Client: The target is Holliday junction resolvase RecU from an unclassified Mycoplasma: MWVWKKRLNSGLWWELIINQTIRLYQDQKVALIHKLALETKIFKTERAKPFKRVTNALIFARSRADYYGLFQGRFIAFEAKSTIKNSWAVNQIKPHQLKYLLEVEQLGGISFCLVAFLTQTRFFVVPMTFLRQNRQSVYSLVQIEKVACETSLRYPGYLDLLSCVKKLTWHSSD

The starting minibinder is: DKEKKINELIEQAIKRIRENPDSSTSQLVFRFFEIFVKQAFNPDNEEETIKELEELLEELKKQ

Here is the predicted structure of the unmutated complex.
């Protein structure tokens, strides 16, 4: 038996928490948020019951944002990033993802980066307005906490994300 | 009732993690995330979740 816990990286925990969060929002009918799949053209498959295995495909487009959806009539898009340090590197967001999130904001949507400082158990909604106006390559936790809305983990296993998203909605309408 | 207790234990665990951010606390942080994610997949197991969080808190107090 080999070490399964060592193989699970810190980003997997963050992804699992977010996936549970968006599932609960959908079940409660308060927001409809999905994780974007890669755009592909499938040419060949084979049977791998109960599934099909893709044996040949073309990947067309780069992923835009990892998550997108609808909240109170507004389009939402965001990236989810994590770190085990007390600082966060903006280049974790690919340039085309950053461009997309800025375009969403400019068109009247709600866009942000959801950042986890895992070892500090601190989680932030970082608005795209801040990232557009501040072009630092790395931000400390102290810098982020001054400008971002902090969110928290809740039973039964979700992130209280929407309280922060509401604040972005009111701020943008100014 | 048990939901309130679990939320209180989650808040206590987070508070203690934040108070003592050293390398041994980092290992307990990933144990905390394991408990948090596991209860999300097994919500009917509230008593086990409470027990695991209480055990984690005892380990955090030794820091």
């Amino acid at each position: 038996m080999w070490v399964w816990k060592k193989r699970l990286n810190s980003g997997l925990w963050w992804e699992l928490i977010i996936n549970q969060t968006i599932r609960l929002y959908q079940d409660q009918k308060v927001a409809l948020i999905h994780k974007l799949a890669l755009e592909t053209k499938i040419f060949k498959t084979e049977r791998a019951k109960p599934f099909k295995r893709v044996t040949n495909a073309l990947i067309f487009a780069r992923s835009r944002a990892d998550y997108y959806g609808l909240f109170q009539g507004r389009f939402i898009a965001f990236e989810a990033k994590s770190t085990i340090k007390n600082s966060w590197a903006v280049n974790q967001i690919k340039p085309h993802q950053l461009k997309y999130l800025l375009e969403v904001e400019q068109l009247g949507g709600i866009s942000f980066c959801l950042v986890a400082f895992l070892t500090q158990t601190r989680f932030f909604v970082v608005p795209m307005t801040f990232l557009r106006q501040n072009r630092q390559s790395v931000y400390s936790l102290v810098q982020i906490e001054k400008v971002a809305c902090e969110t928290s983990l809740r039973y039964p296993g979700y992130l209280d994300l929407l309280s922060c998203v509401k604040k972005l909605t009111w701020h943008s309408s100014d | 009732d048990k939901e309130k207790k679990i939320n209180e234990l989650i808040e206590q665990a987070i508070k203690r993690i934040r108070e003592n951010p050293d390398s041994s606390t980092s290992q307990l942080v990933f144990r905390f995330f394991e408990i948090f994610v596991k209860q999300a997949f097994n919500p009917d197991n509230e008593e086990e979740t409470i027990k695991e969080l209480e055990e984690l808190l005892e380990e955090l107090k030794k820091q």

Consultant: Every structure and binding effect here is a computed estimate, presumably reasonable but never measured.

Client: In helix 1, binder Arg18 hydrogen-bonds to the target's Thr121 backbone and forms a salt bridge with its Glu150, near its like-charged Arg122. Is p.Arg18Tyr predicted to bind better or worse than the starting design, our first reference?

Consultant: Far worse, with no reliable placement on the target. Tyrosine probably cannot replace arginine's long, charged reach.

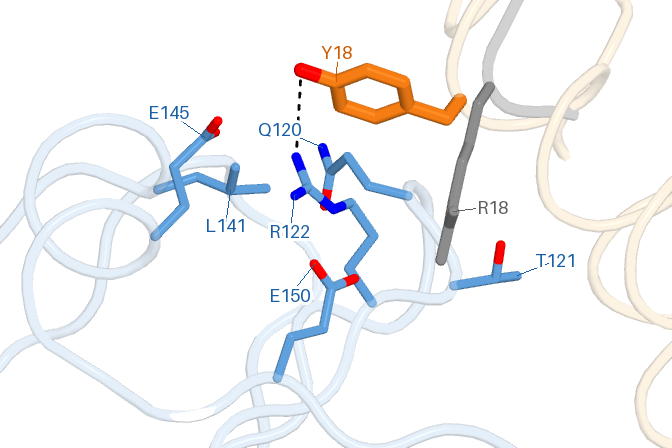
The p.Arg18Tyr site near target Thr121, Arg122 and Glu150, with the old side chain gray, the new one orange and target residues blue. Throughout, dashed lines are the polar contacts of just the one model drawn; the text goes by what most predictions agree on, which may be fewer bonds.

Client: In binder helix 2, Phe36 rests against target Ile17, Leu153, Arg154, Gly157 and Tyr158, while Gln39 touches target Tyr155 and Pro156, hydrogen-bonding to the latter's backbone. Is p.Phe36Gln with p.Gln39His a downgrade?

Consultant: Yes, a large predicted downgrade, with no convincing complex. Losing the well-surrounded ring may be responsible, but neither edit is isolated.

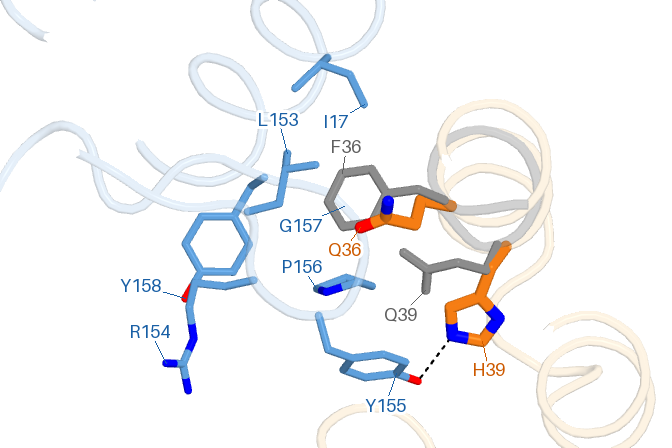
The p.Phe36Gln and p.Gln39His sites beside target Ile17 and Leu153 through Tyr158.

Client: Evaluate p.Arg18Lys with p.Phe36Tyr, changing that salt-bridging arginine and that packed ring.

Consultant: Predicted affinity decreases sharply. Binder Tyr36 adds hydrogen bonds to the target's Arg154 and Tyr158 backbones, but Lys18 merely lies against target Arg122. Losing arginine's hydrogen bond and salt bridge may be the cost.

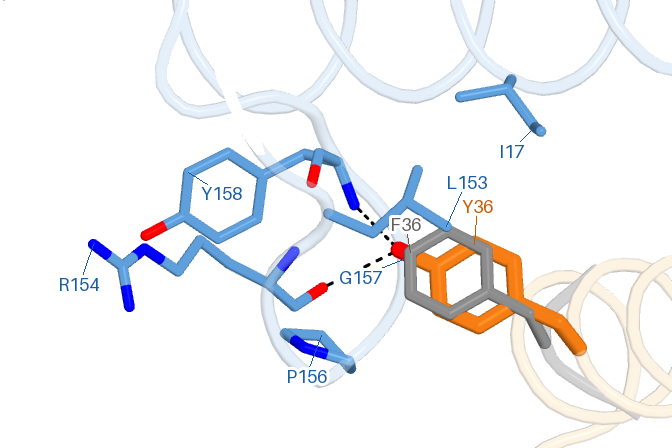
The p.Phe36Tyr site with target Ile17, Leu153, Arg154 and Tyr158.

Client: Does p.Phe36Tyr alone, at the same ring beside target Ile17 and Leu153, weaken or strengthen the association?

Consultant: It strengthens the modelled association and becomes the reference. The ring still packs on target Ile17, Leu153 and Gly157, while its hydroxyl apparently ties down the Arg154 and Tyr158 backbones. This points to p.Arg18Lys as the previous mutant's problem.

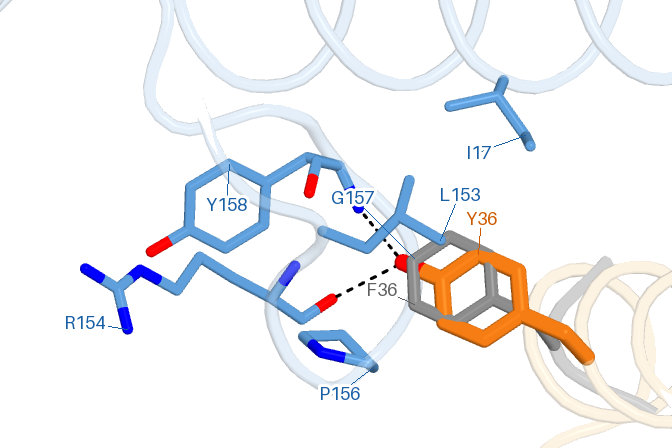
The p.Phe36Tyr edit amid target Ile17, Leu153, Arg154, Gly157 and Tyr158.

Client: Binder Arg18 now hydrogen-bonds to target Thr121. In helix 2, Phe33 contacts target Leu8, Trp13, Ile17, Leu118, Thr121 and Phe123, and Glu34 touches that Trp13. Do p.Arg18Lys, p.Phe33Leu and p.Glu34Met together weaken or strengthen binding?

Consultant: They greatly weaken predicted binding, leaving no dependable pose. Lysine is already suspect, and leucine may underfill the ring's hydrophobic pocket.

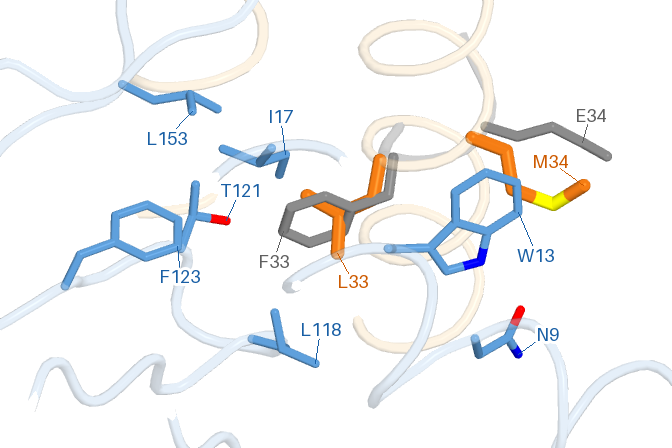
The p.Phe33Leu and p.Glu34Met sites near target Trp13, Leu118 and Phe123.

Client: Ala40, in binder helix 2, touches target Gly157. Does p.Ala40Ser make the binder stick better?

Consultant: No, predicted binding stays roughly where it was, so the reference stands. Ser40's backbone hydrogen-bonds to target Gln20, but so small a side chain probably adds little packing.

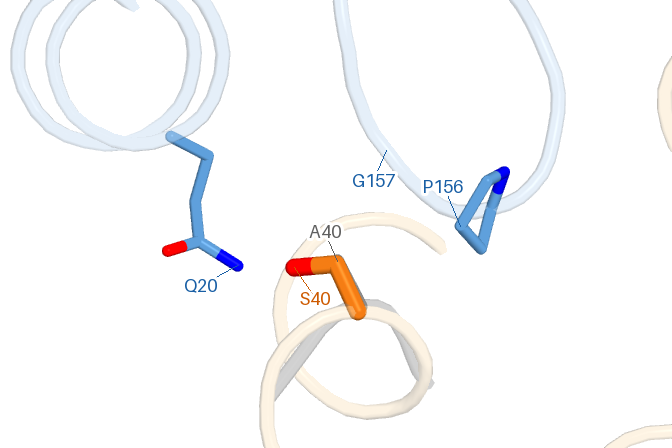
The p.Ala40Ser site near target Gln20, Pro156 and Gly157.

Client: Binder Tyr36 and Gln39 both hydrogen-bond to the backbone of the target loop spanning Leu153 to Tyr158. Does p.Tyr36Leu with p.Gln39Arg leave binding better or worse?

Consultant: Far worse in the prediction, with no credible docking. Leucine lacks both ring and hydroxyl, a plausible cause, though arginine may contribute.

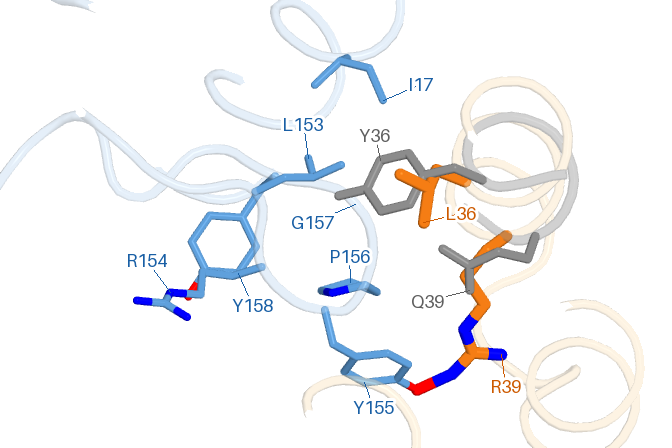
The p.Tyr36Leu and p.Gln39Arg sites beside target Ile17 and Leu153 through Tyr158.

Client: Binder Asn7 in helix 1 touches target Tyr155, and Gln27 in helix 2 touches target Trp4. Should p.Asn7Phe with p.Gln27Trp count as a downgrade?

Consultant: Yes, a severe predicted one, and the binder's placement becomes uncertain. Either bulky ring might crowd the interface's edge.

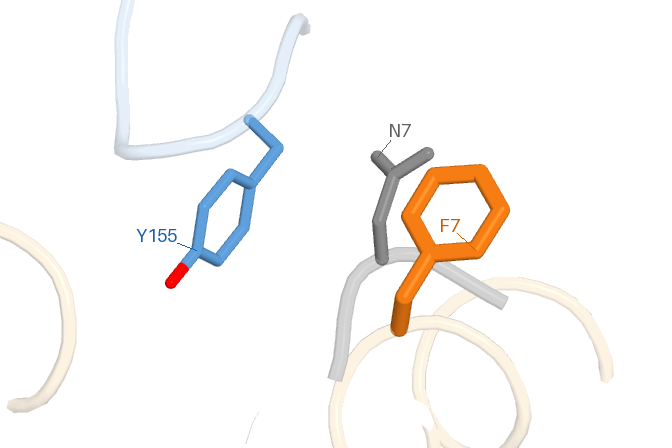
The p.Asn7Phe site beside target Tyr155.

Client: Binder Glu3 and Ile17 in helix 1 and Val29 in helix 2 meet target Tyr155, Thr121 and Thr119, respectively. Evaluate p.Glu3Trp, p.Ile17Val and p.Val29Ile together.

Consultant: Computed affinity drops steeply. Without a trustworthy pose, contacts cannot show which size change matters.

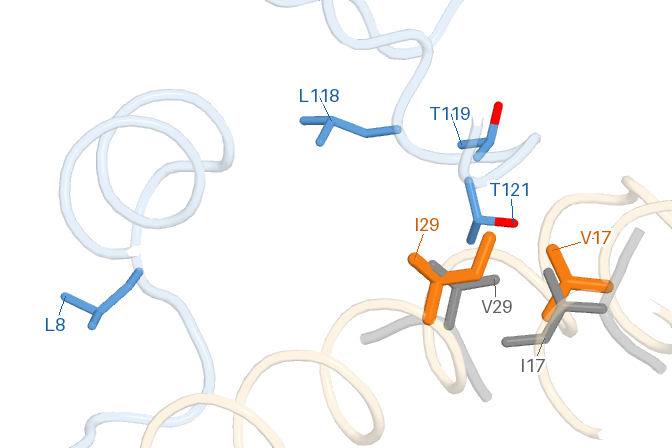
The p.Val29Ile and p.Ile17Val sites near target Leu8, Leu118, Thr119 and Thr121.

Client: Binder Glu34 lies against target Trp13. Does p.Glu34Phe weaken or strengthen the association?

Consultant: It weakens it, by prediction. Phe34 still meets that tryptophan, and binder Glu11 even gains a salt bridge to target Arg154, so the contacts leave the decline unexplained.

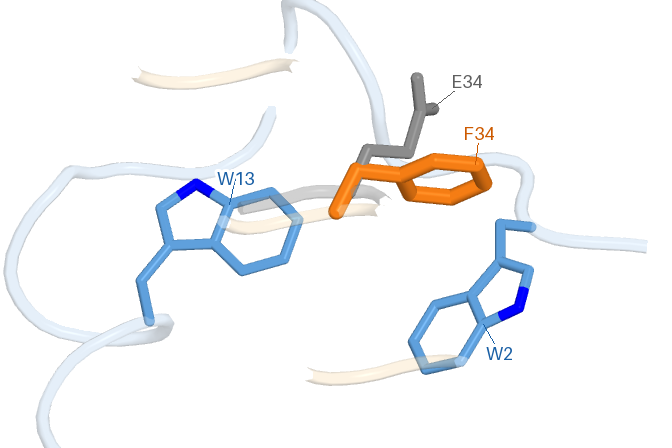
The p.Glu34Phe site with target Trp2 and Trp13.

Client: Binder Ile14 in helix 1 grazes target Thr121 and Leu153. In helix 2, Phe30 contacts target Trp4, Arg7 and Trp13, and Phe33 fills the pocket by target Leu118. Do p.Ile14Gln, p.Phe30Gln and p.Phe33Tyr together weaken or strengthen binding?

Consultant: They strengthen predicted binding, and all three enter the reference. Binder Gln14 settles against target Thr121, Gln30 only brushes the target, and Tyr33 keeps its packing while hydrogen-bonding to the target's Leu118 backbone. That hydroxyl may help as Tyr36's seems to, but the credit cannot be divided.

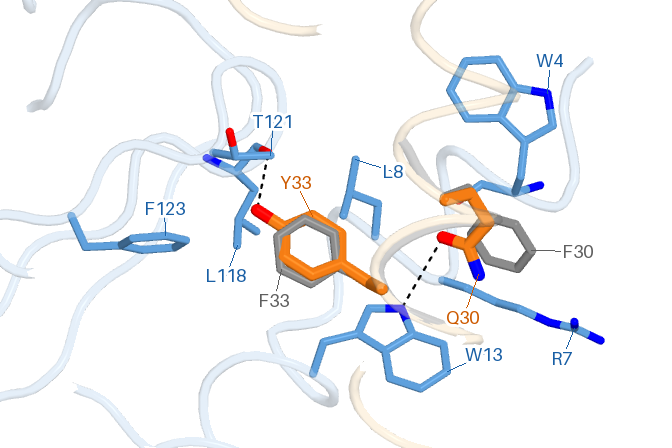
The p.Phe33Tyr and p.Phe30Gln sites near target Trp4, Arg7, Trp13 and Leu118.

Client: Ser26 and Gln27, in binder helix 2, have no lasting target contact in this reference. Does p.Ser26Glu with p.Gln27Glu improve sticking?

Consultant: No, predicted binding is about level, and neither is kept. The glutamates find no steady partner either, which probably explains the indifference.

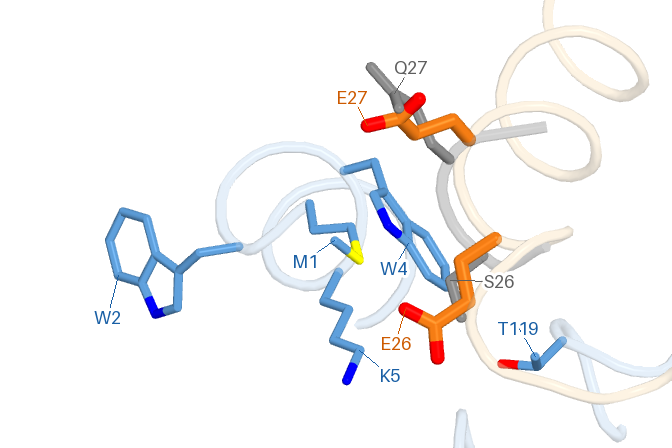
The p.Ser26Glu and p.Gln27Glu sites with target Trp4, Lys5 and Thr119.

Client: Binder Glu3 leans on target Tyr155. Does p.Glu3Leu leave binding better or worse?

Consultant: Neither; modelled binding looks about equal, so Glu3 stays. Leucine touches the same ring, suggesting this contact needs no charge.

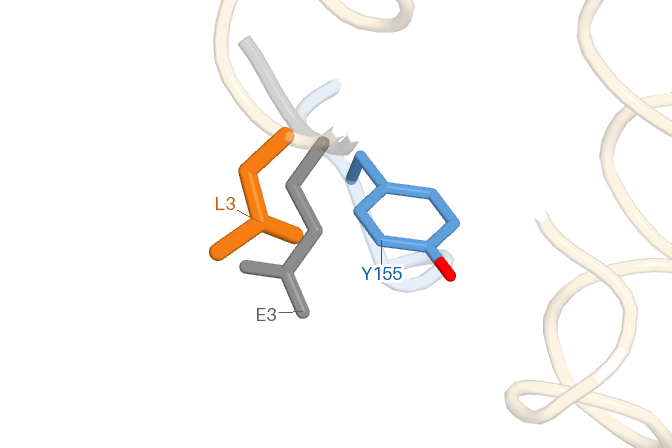
The p.Glu3Leu site beside target Tyr155.

Client: Binder Gln39 contacts target Tyr155 and Pro156, hydrogen-bonding to the proline's backbone. Is p.Gln39Val a downgrade?

Consultant: No, essentially a lateral move in the prediction, and the reference holds. Valine keeps both packing contacts without the hydrogen bond, so that bond seems dispensable.

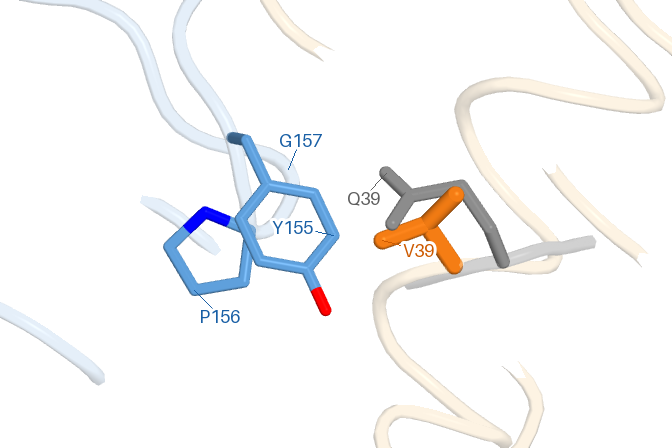
The p.Gln39Val site with target Tyr155, Pro156 and Gly157.

Client: Binder Ile17 touches target Thr121, Val37 in helix 2 touches target Trp13 and Leu16, and Glu46 in helix 3 hydrogen-bonds to target Tyr155. Evaluate p.Ile17Tyr, p.Val37Met and p.Glu46Ala together.

Consultant: Predicted affinity falls a long way. Binder Tyr17 and Met37 retain those partners, but Ala46 loses its contact, and Arg18 loses its hydrogen bonds to the target's Gln120 and Thr121 backbones. Added bulk may displace the arginine, though no edit is isolated.

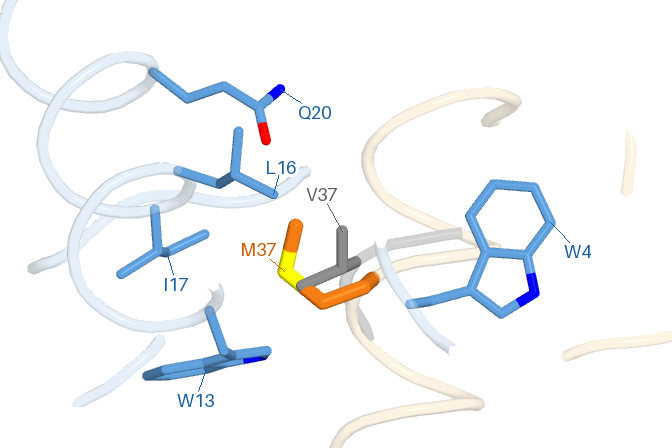
The p.Val37Met site near target Trp13 and Leu16.

Client: Ile10, in binder helix 1, skims target Leu153 and Tyr155, while Ala40 touches target Gly157. Does p.Ile10Gln with p.Ala40Met make the binder stick better?

Consultant: Yes, predicted binding improves, and both are kept. Binder Gln10 hydrogen-bonds to the target's Leu153 backbone, and Met40 reaches target Leu16, Ile17 and Gln20 as well as Gly157. Methionine plausibly fills space that alanine and serine leave empty, but either edit could drive the gain.

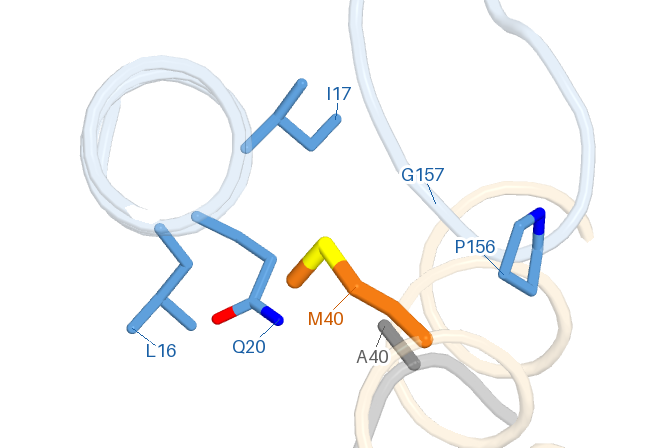
The p.Ala40Met site with target Leu16, Ile17, Gln20 and Gly157.

Client: Which design is best overall?

Consultant: That mutant, predicted to bind far better than the start. It carries p.Ile10Gln, p.Ile14Gln, p.Phe30Gln, p.Phe33Tyr, p.Phe36Tyr and p.Ala40Met: DKEKKINELQEQAQKRIRENPDSSTSQLVQRFYEIYVKQMFNPDNEEETIKELEELLEELKKQ

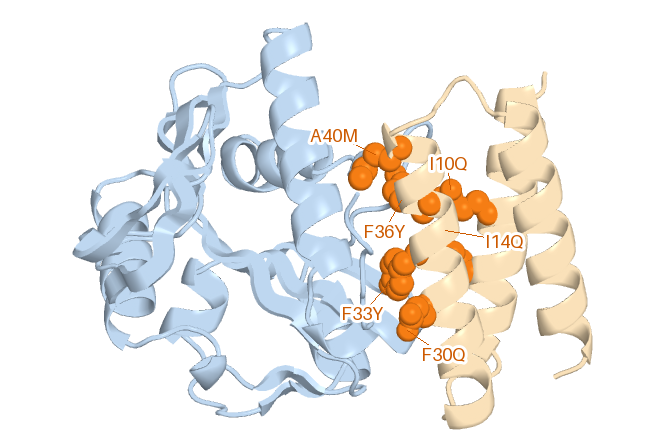
The final complex, with the target pale blue, the binder pale orange and side chains changed from the start as orange spheres.

Client: What does this target want from a binder?

Consultant: The predictions favor hydrophobic packing combined with hydrogen bonds to the target's backbone. The clearest cases are tyrosine at binder position 36, against the target's Leu153 to Tyr158 loop, and arginine at 18, by target Thr121. They also favor, though only within combined edits, tyrosine at 33 in the Trp13 and Leu118 pocket, methionine at 40, and glutamines at 10, 14 and 30.

Binder positions 3, 26, 27 and 39 tolerate some substitutions without predicted gain. The predictions argue against lysine or tyrosine at 18 and phenylalanine at 34. Less certainly, they discourage removing the rings at 33 and 36, or adding large aromatics at 3, 7, 17 and 27.